Substitutions in an antibody Fv directed at a bacterial DUF7000 protein

The starting design was an antibody Fv, a paired heavy chain (HC) and light chain (LC), modelled against a bacterial DUF7000 domain-containing protein. None of these binders was made or assayed, and all structures and effects on binding were computed predictions.

Target sequence: MDSMNDLIREYTNQLNTGRIQEAYRGIMSFMSDLRTYLTERYPNYVTGSLYFGYMDMTYFAFSPTALRDRKLKIAIVYLHKESRFEVWLGAINRKVQAKYIEFFRLKNIGQYKLSQVSPGVDSILESILSDRPDFDNPEELKKEIERKTIEFAESVTLMLNR

Starting design: VH: EVKLEESGGGLVQPGGSMKLSCVASGFFFRDYSINWVRQSPEKGLEWVAEIAIWEEGSVTYYAESVKGRFTISSDKSKRSVYLQMNNLRAEDTGIYFCSLDLDYFEYWGQGTLVTVSS VL: QAVVTQESALTTSPGETVTLTCRSSTGAVTKGNYANWVQEKPDHLFTGLIGGISNRFPGVPARFSGSLIGDKAALTITGAQTDDEAIYFCALYYDNPTVFGGGTKLTVL

The two are predicted to dock like this:
């Protein structure tokens, strides 16, 4: 596609049936419900507002309050292209990111993925929450995400305190 | 283009108070850190304070030499950071810079002069 | 409590290679100290050069490079120019605070 008019025409054509809009609303509705569910159950966690995104990623912060003192944050992320939920440990800036990447390099991080400082990579550690999410079973999906997110947060906290 | 503008410096007597401002623009991150750094002929560059600005709140950090006297704060809607300086001493004299940490001290303002003298 | 130490002054000539160093009182400089280099020119004009040991910021000439040499962080200027005459500060991160070195006055004759 070489022109903006061509790109917008394709965009308009794809929206014609309403299917993309319905799916997008469904994803946003699920993320909003998940956010509310976690906020009510974990008052000792800080929950951020939902970032809707531009069909790239949708996320919100959900992290133990103590992480802020280390300039760290945990976020629950939906990757639209990959159709996957992930949980990320991130930092306020590149300096803090680099510090903790080096810290975790020397730890047994199990199945978690250690990131590298590079353009477009904002995470320190990542874990898959749901690789093929079933949006037709949202209560089970919420429980799966909840369990794995809490496990991730507790594991990170334990590693930081050693 | 990232731009930092400091203001509010001037002459103040020992024991006095002053408020510095830093307006930071030209970036779209929701979470970021702003530092105050001061320069004096006697001590060179000295980190003074940091505010880590999260969507969910902020966390502040201070050099030992200013704890209890200086307060860093923000108004995210104005993209502004403030340094309230109380009980000023002669050794607080210097040029005060704000710096944005997307990486590590890559963006600096032009500075504002604070002179603490009778 | 950490102290960051730099050469007080160095002299070089146009076209020469010069290396400035940055030493930590706490031991060897590590990747976690995230060494940074800042240039100060007259009228207190500060420009960031290098972050994270070796990452050159946008717009910084390629003749500036950062590295670890032994226990120290280093800034190398390969092919110094007369307008490189400036004061160069390093900064090391110690999980609050950041500590600046005393600065190296580079003269280019």
């Amino acid at each position: 596609m070489d022109s903006m008019n061509d790109l917008i025409r394709e965009y308009t054509n794809q929206l014609n049936t309403g299917r993309i809009q319905e799916a997008y609303r469904g994803i946003m509705s699920f993320m909003s419900d998940l956010r509310t569910y976690l906020t009510e159950r974990y008052p000792n966690y800080v929950t951020g507002s939902l970032y809707f995104g531009y069909m790239d990623m949708t996320y919100f912060a959900f992290s133990p309050t103590a992480l802020r003192d280390r300039k760290l944050k945990i976020a629950i992320v939906y990757l639209h292209k990959e159709s996957r939920f992930e949980v990320w440990l991130g930092a306020i800036n590149r300096k803090v990111q680099a510090k903790y990447i080096e810290f975790f390099r020397l730890k047994n991080i199990g199945q978690y993925k250690l990131s590298q400082v590079s353009p477009g990579v904002d995470s320190i550690l990542e874990s898959i929450l749901s690789d093929r999410p079933d949006f037709d079973n949202p209560e089970e999906l919420k429980k799966e995400i909840e369990r794995k997110t809490i496990e991730f947060a507790e594991s990170v906290t334990l590693m930081l305190n050693r | 283009e990232v731009k930092l503008e400091e203001s509010g410096g001037g002459l103040v007597q020992p024991g006095g108070s002053m408020k510095l401002s830093c307006v930071a623009s030209g970036f779209f991150f929701r979470d970021y850190s702003i530092n105050w750094v001061r320069q004096s002929p006697e001590k060179g560059l000295e980190w003074v304070a940091e505010i880590a600005i999260w969507e969910e709140g902020s966390v502040t950090y201070y050099a030992e030499s200013v704890k209890g006297r200086f307060t860093i704060s923000s108004d995210k809607s104005k993209r502004s950071v403030y340094l309230q300086m109380n009980n000023l001493r002669a050794e607080d004299t210097g040029i005060y810079f704000c710096s944005l940490d997307l990486d590590y001290f890559e963006y600096w303002g032009q500075g504002t002069l604070v002179t603490v003298s009778s | 409590q950490a102290v960051v130490t730099q050469e007080s002054a160095l002299t070089t000539s146009p076209g020469e290679t010069v290396t400035l160093t940055c030493r930590s009182s706490t031991g060897a400089v590590t990747k976690g100290n995230y060494a940074n280099w800042v240039q100060e020119k007259p009228d207190h004009l500060f420009t960031g050069l290098i972050g994270g040991i070796s990452n050159r910021f946008p717009g910084v000439p390629a003749r500036f490079s950062g590295s670890l040499i032994g226990d120290k962080a280093a800034l190398t200027i390969t092919g110094a120019q007369t307008d490189d005459e400036a004061i160069y500060f390093c900064a090391l991160y110690y999980d609050n605070p950041t500590v600046f070195g005393g600065g190296t006055k580079l003269t280019v004759l």

Numbering runs sequentially along each chain, without an antibody scheme. Binder residues are marked HC or LC, and unmarked residues belong to the target.

The Fv lay across a lysine- and arginine-rich surface. In CDR-H2, HC W54 rested against R68, K71, L72, K73 and I92, while HC E55 hydrogen-bonded to S49. CDR-H3 and the LC loops met the helix bearing R94, K95, A98, K99 and E102. Salt bridges joined HC D31 and HC E56 to K73, HC E50 to K71, HC D101 to K95, and LC D95 to K99. Each mutant was built on and compared with the baseline, the best design up to that point.

1. Substituting Y to L at LC position 34, in CDR-L1, was expected to reduce affinity sharply. The tyrosine had lain against R94, K95 and A98, whereas the smaller leucine reached only K95 and A98. HC D103 gained a salt bridge to R94 and HC D31 a contact with I92, but these apparently could not replace the ring's coverage of the helix. The starting design remained the baseline.

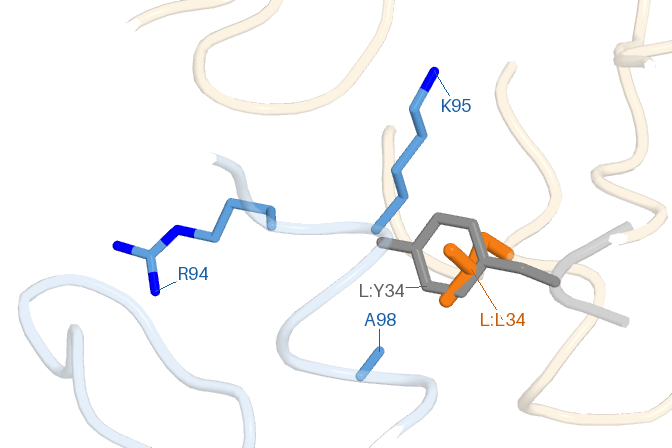
Y to L at LC position 34 is shown beside target R94, K95 and A98, with the old side chain gray, the new one orange and target residues blue. Throughout, dashed lines are the polar contacts of just the one model drawn; some don't hold up in repeat predictions, and the text doesn't count them.

2. The next mutant combined Y to W at HC position 104 with G to L at LC position 32, Y to L at LC position 34 and Y to E at LC position 93. It was expected to enhance affinity. In CDR-H3, HC W104 spanned R94, K95, A98 and V117, where tyrosine had met only K95. LC L32 settled against K99, E102 and F103, which glycine had no side chain to cover. LC L34 lay on K95 and K99, while LC E93, in CDR-L3, gave up the tyrosine's contact with K95 and only grazed K71. Hydrogen bonds from HC R30 to S49 and LC N96 to K71 were lost.

Lysine and arginine have long hydrocarbon stems that can support nonpolar side chains. The tryptophan may have taken over the surface vacated by LC Y34, although no single substitution could be credited. All four entered the baseline.

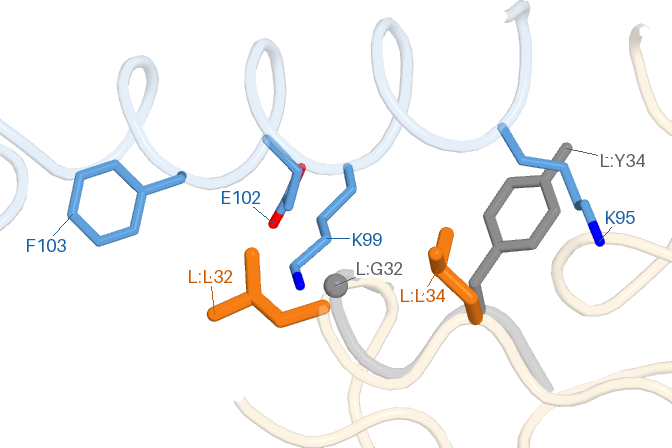
Y to L at LC position 34 and G to L at LC position 32 are shown with target K95, K99, E102 and F103, the old binder overlaid on the new pose.

3. Two CDR-H2 substitutions, E to Q at HC position 56 and V to Y at HC position 59, brought a large expected reduction in affinity. The glutamine left V46 and G48 for Y51, and the tyrosine added I92 to the valine's contact with R68. The Fv shifted, breaking the HC D31 salt bridge to K73 and pulling HC W54 off K71 and L72. Either the lost charge or the added bulk could have unseated the loop. The mutant was discarded.

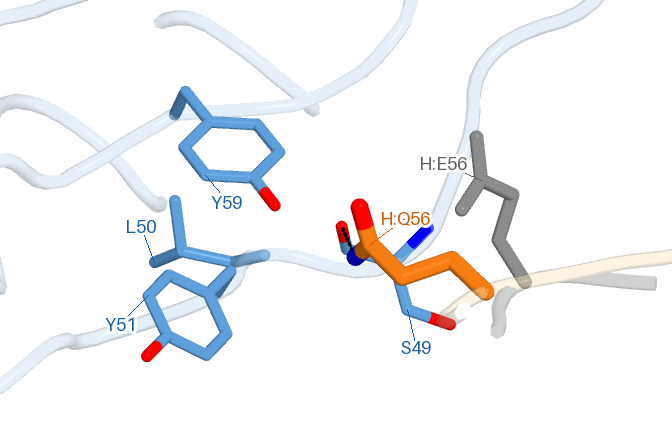
E to Q at HC position 56 is shown with target S49, L50, Y51 and Y59, the old binder overlaid on the new pose.

4. With K to I at LC position 31, affinity was expected to stay about the same. Both side chains rested against E102, suggesting that this CDR-L1 contact did not depend on a positive charge. The baseline kept its lysine.

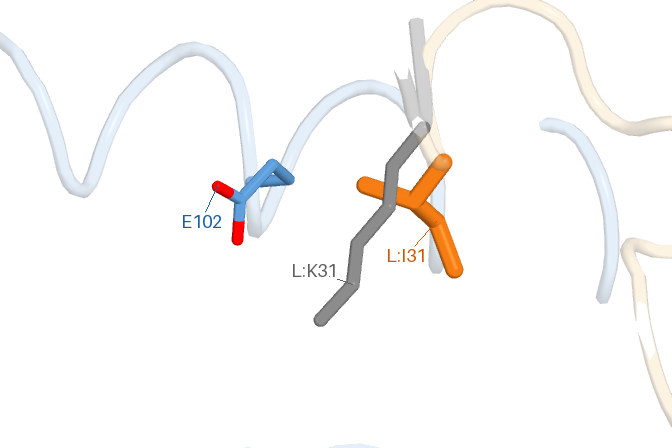
K to I at LC position 31 is shown beside target E102.

5. A steep fall in predicted affinity followed L to W at LC position 34. Leucine had contacted K95 and K99, but tryptophan met only A98, and HC W104 lost its own contact with that alanine. The two large rings probably competed for the same stretch of helix. Leucine was retained.

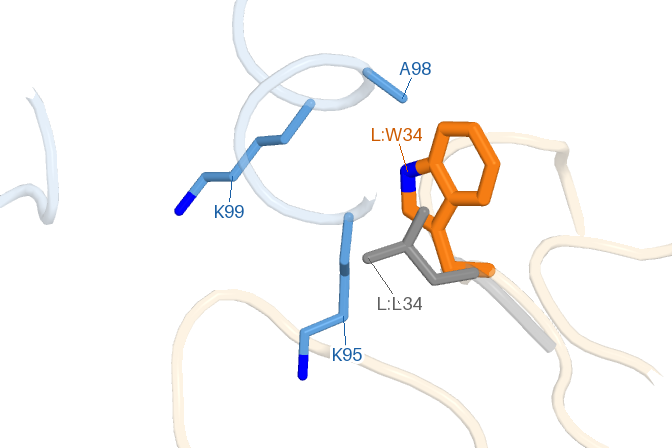
L to W at LC position 34 is shown with target K95, A98 and K99, the old binder overlaid on the new pose.

6. Lengthening the acid at HC position 103, D to E, was expected to leave affinity essentially unchanged. Glutamate preserved the packing against R94 and added a salt bridge to it. The benefit of that ion pair may have been offset by the cost of ordering a more flexible side chain. Aspartate stayed.

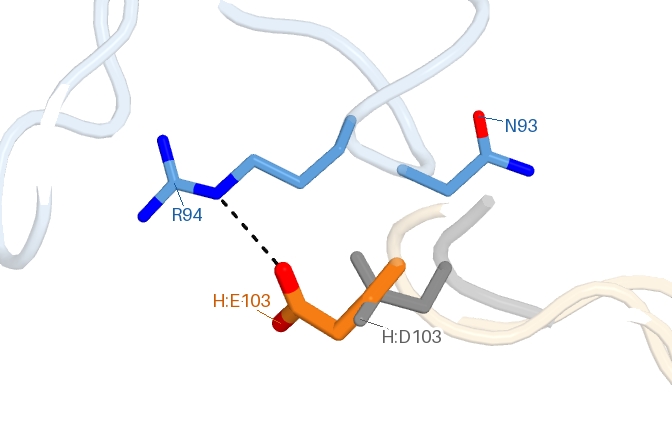
D to E at HC position 103 is shown with target N93 and R94.

7. Together, L to V at LC position 32 and E to R at LC position 93 were expected to reduce affinity. The shorter valine still touched K99 and E102 but no longer reached F103. The arginine placed a positive charge close to K71 and K95. Lost packing and charge repulsion were both plausible causes, and neither substitution was kept.

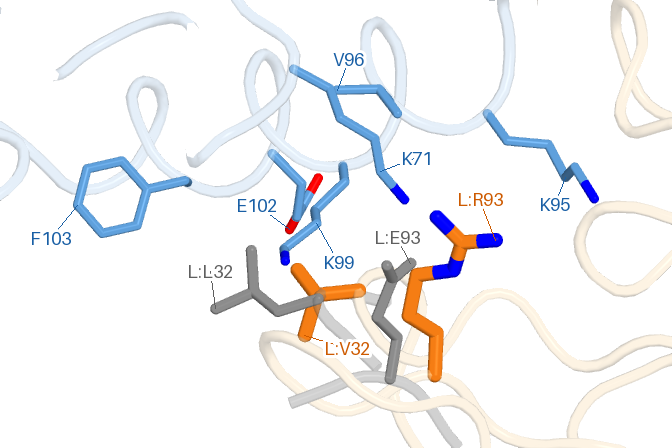
L to V at LC position 32 and E to R at LC position 93 are shown with target K71, K95, V96, K99, E102 and F103.

8. A mutant carrying F to T at HC position 28 and W to F at HC position 54 was expected to enhance affinity. Position 28, in CDR-H1, made no lasting target contact with either side chain. Phenylalanine at 54 held R68, K71, K73 and I92 while releasing L72 and A91, and HC A52 came against K71. The smaller ring may have let CDR-H2 sit more snugly, though an indirect effect of the threonine could not be excluded. This mutant became the baseline.

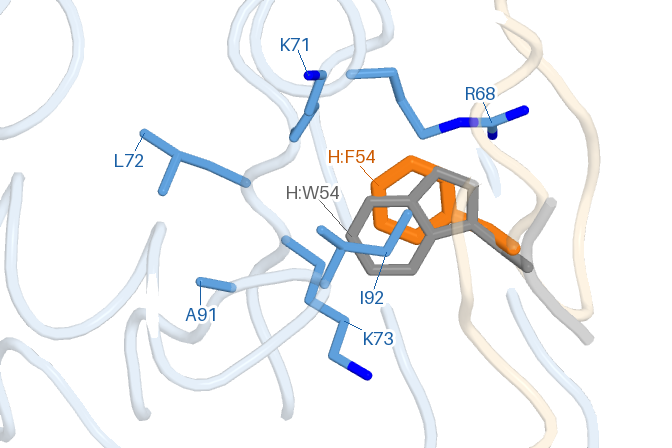
W to F at HC position 54 is shown with target R68, K71, L72, K73, A91 and I92.

9. Four HC substitutions came next: F to V at position 54, E to L at 55, D to E at 103 and W to Y at 104. Affinity was expected to drop greatly. Valine retained only I92 of the ring's partners, and leucine exchanged the S49 hydrogen bond for contact with Y51. HC E103 lost the aspartate's backbone hydrogen bond and salt bridge to R94, and HC Y104 touched only K95. The pose moved, with HC E56 replacing HC D31 as the partner of K73. Shrinking both aromatic side chains probably loosened the fit, but the four effects could not be separated. The baseline stood.

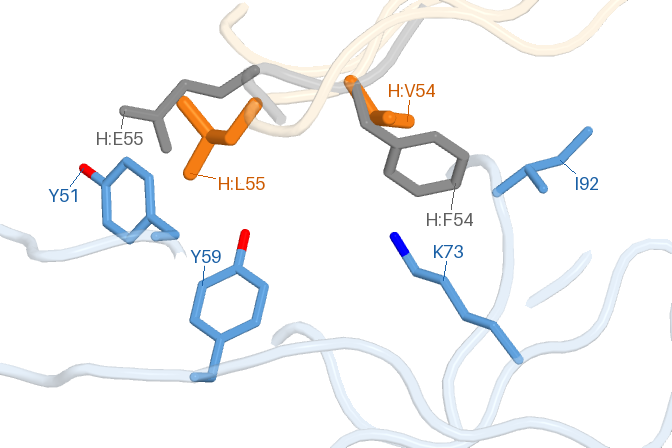
F to V at HC position 54 and E to L at HC position 55 are shown with target Y51, Y59, K73 and I92, the old binder overlaid on the new pose.

10. Pairing K to E at LC position 31 with L to A at LC position 32 lowered the expected affinity. Both new side chains merely brushed E102, the leucine's packing on K99 and F103 vanished, and HC W104 lost V117. Alanine was probably too short, and glutamate may have been repelled by E102. New contacts elsewhere, including HC E50 against K71, did not compensate, and the pair was dropped.

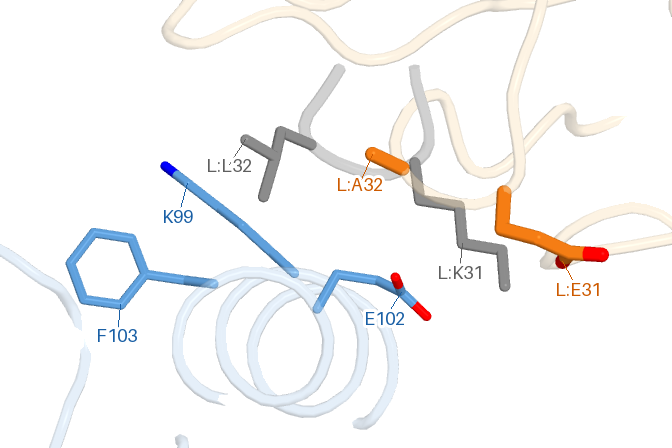
L to A at LC position 32 and K to E at LC position 31 are shown with target K99, E102 and F103.

11. On its own, D to I at HC position 103 was expected to reduce affinity. Isoleucine kept the backbone hydrogen bond and packing with R94 but could not form the salt bridge, and LC L32 slipped off F103. Since glutamate had been tolerated alone at this position, negative charge appeared to be the useful property. Aspartate was retained.

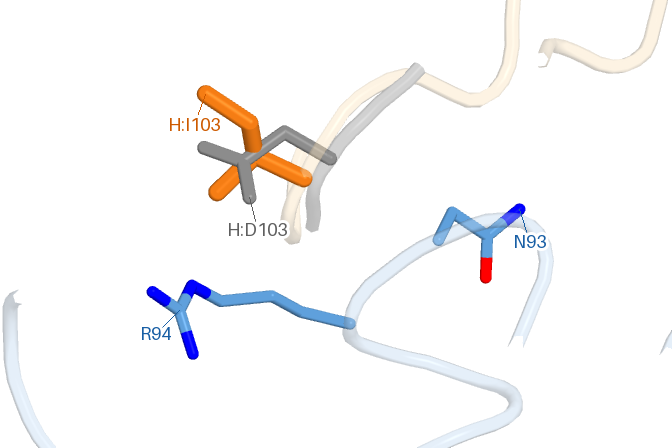
D to I at HC position 103 is shown with target N93 and R94.

12. No appreciable change in affinity was expected from S to R at HC position 58, in CDR-H2. Like serine, arginine made only glancing contact with R68, perhaps leaving the like charges too far apart to matter. Framework residue HC Y61 gained packing against D69, but the baseline was not replaced.

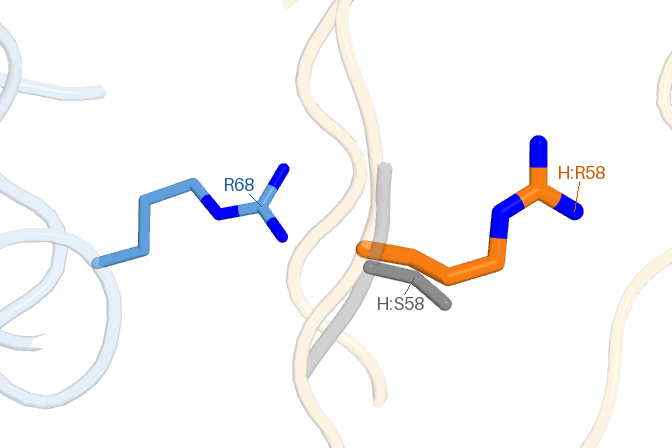
S to R at HC position 58 is shown beside target R68.

13. E to L at HC position 50, combined with D to Q at HC position 101, was expected to reduce affinity severely. The salt bridges to K71 and K95 disappeared, and the neutral replacements scarcely touched the target. HC W104 also lost A98 and V117. The acids seemed to supply attraction and to help position neighboring residues, although their separate shares were unknown. Both were kept.

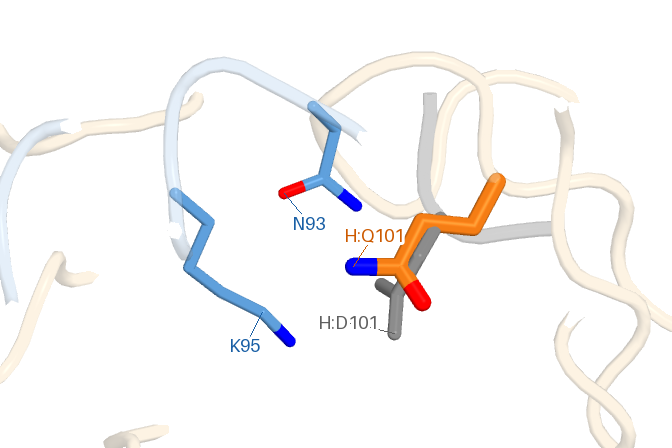
D to Q at HC position 101 is shown with target N93 and K95.

14. Expected affinity held roughly level after L to R at LC position 32 and N to L at LC position 36. Arginine lay against E102 but left K99 and F103, while position 36 lost its marginal contact with K95. LC E93 gained a salt bridge to K95, which may have balanced the lost packing. Leucine was thus not the only workable residue at 32, but the baseline was unchanged.

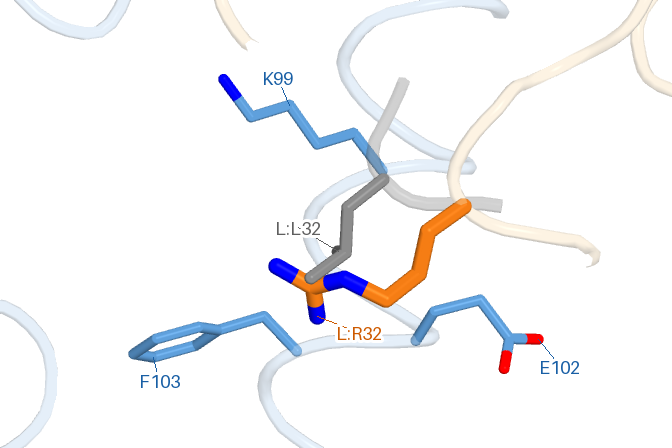
L to R at LC position 32 is shown with target K99, E102 and F103.

15. Another HC mutant carried S to G at position 33, F to Y at 54, D to K at 101 and D to E at 103. Its expected affinity was far lower. Position 33, in CDR-H1, remained peripheral. Tyrosine hydrogen-bonded to the R68 backbone but lost K73 and I92. Lysine abolished the K95 salt bridge, and HC E103 kept the ion pair with R94 without the backbone hydrogen bond. Charge reversal near K95 was a likely contributor, though it was not isolated. None of these substitutions was adopted.

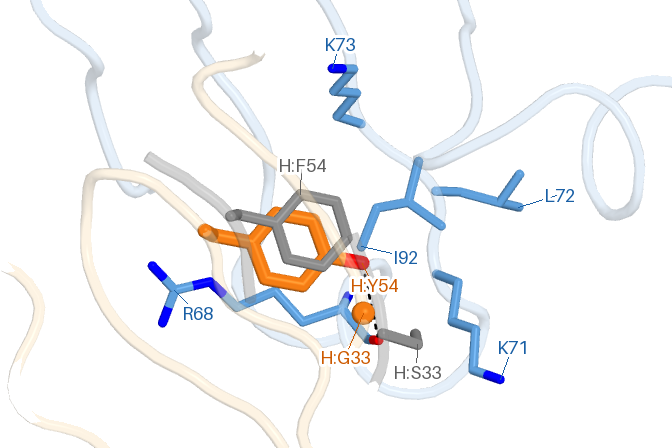
F to Y at HC position 54 and S to G at HC position 33 are shown with target R68, K71, L72, K73 and I92.

16. Substituting S to D at HC position 58 was expected to enhance affinity. Aspartate itself hardly touched R68, so direct contact did not explain the gain. Nearby, HC E56 formed a salt bridge with R68 and packed on A61, while HC F54 released R68 and HC A52 released K71. The added negative charge may have favored this rearrangement beside a basic surface. The substitution entered the baseline.

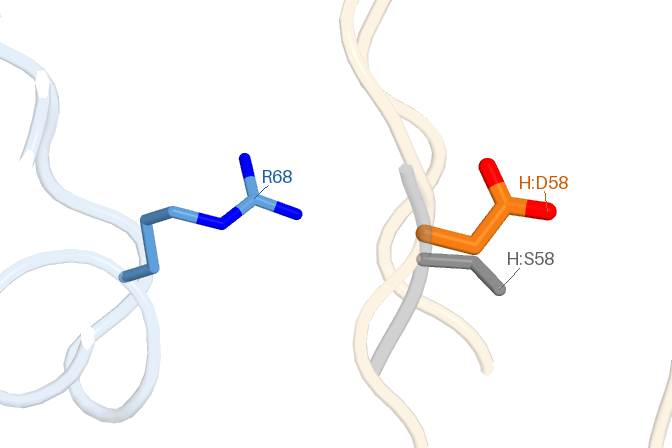
S to D at HC position 58 is shown beside target R68.

That mutant was the best design overall, with a confidently modelled interface and a predicted affinity far above that of the start. It carried HC T28, F54, D58 and W104 together with LC L32, L34 and E93.

Final design: VH: EVKLEESGGGLVQPGGSMKLSCVASGFTFRDYSINWVRQSPEKGLEWVAEIAIFEEGDVTYYAESVKGRFTISSDKSKRSVYLQMNNLRAEDTGIYFCSLDLDWFEYWGQGTLVTVSS VL: QAVVTQESALTTSPGETVTLTCRSSTGAVTKLNLANWVQEKPDHLFTGLIGGISNRFPGVPARFSGSLIGDKAALTITGAQTDDEAIYFCALEYDNPTVFGGGTKLTVL

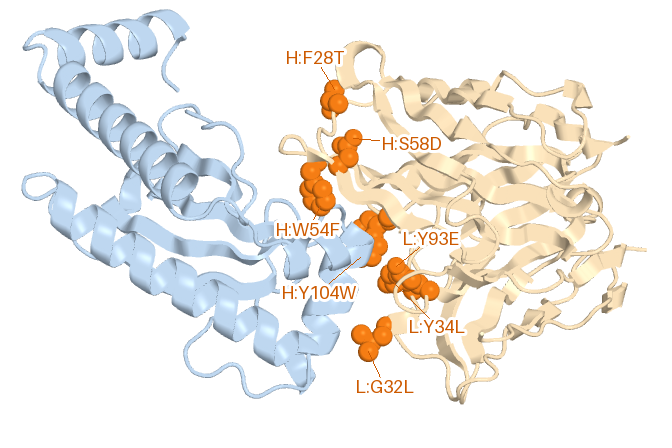
The whole final complex is shown with the target pale blue, the binder pale orange and side chains that differ from the start as orange spheres.

For this target, the predictions favored acidic side chains arranged around closely fitted nonpolar ones. The acids were HC D31 for K73, HC E50 for K71, HC E56 for R68, HC D101 for K95, HC D103 for R94 and LC D95 for K99, with aspartate also preferred at HC position 58. HC E55 and HC Y61 supplied hydrogen bonds to S49 and to the backbone of R68 and D69. The favored packing placed phenylalanine at HC position 54 against K71, K73 and I92, and tryptophan at HC position 104 across R94, K95, A98 and V117. Leucine suited LC position 34 in the presence of the substitutions that accompanied it, and LC position 32 did best in designs with a side chain longer than valine.

The predictions disfavored mutants that removed the interfacial acids, put positive charge beside K71 or K95, shrank the aromatic side chains without covering the vacated surface, or crowded a second tryptophan onto A98.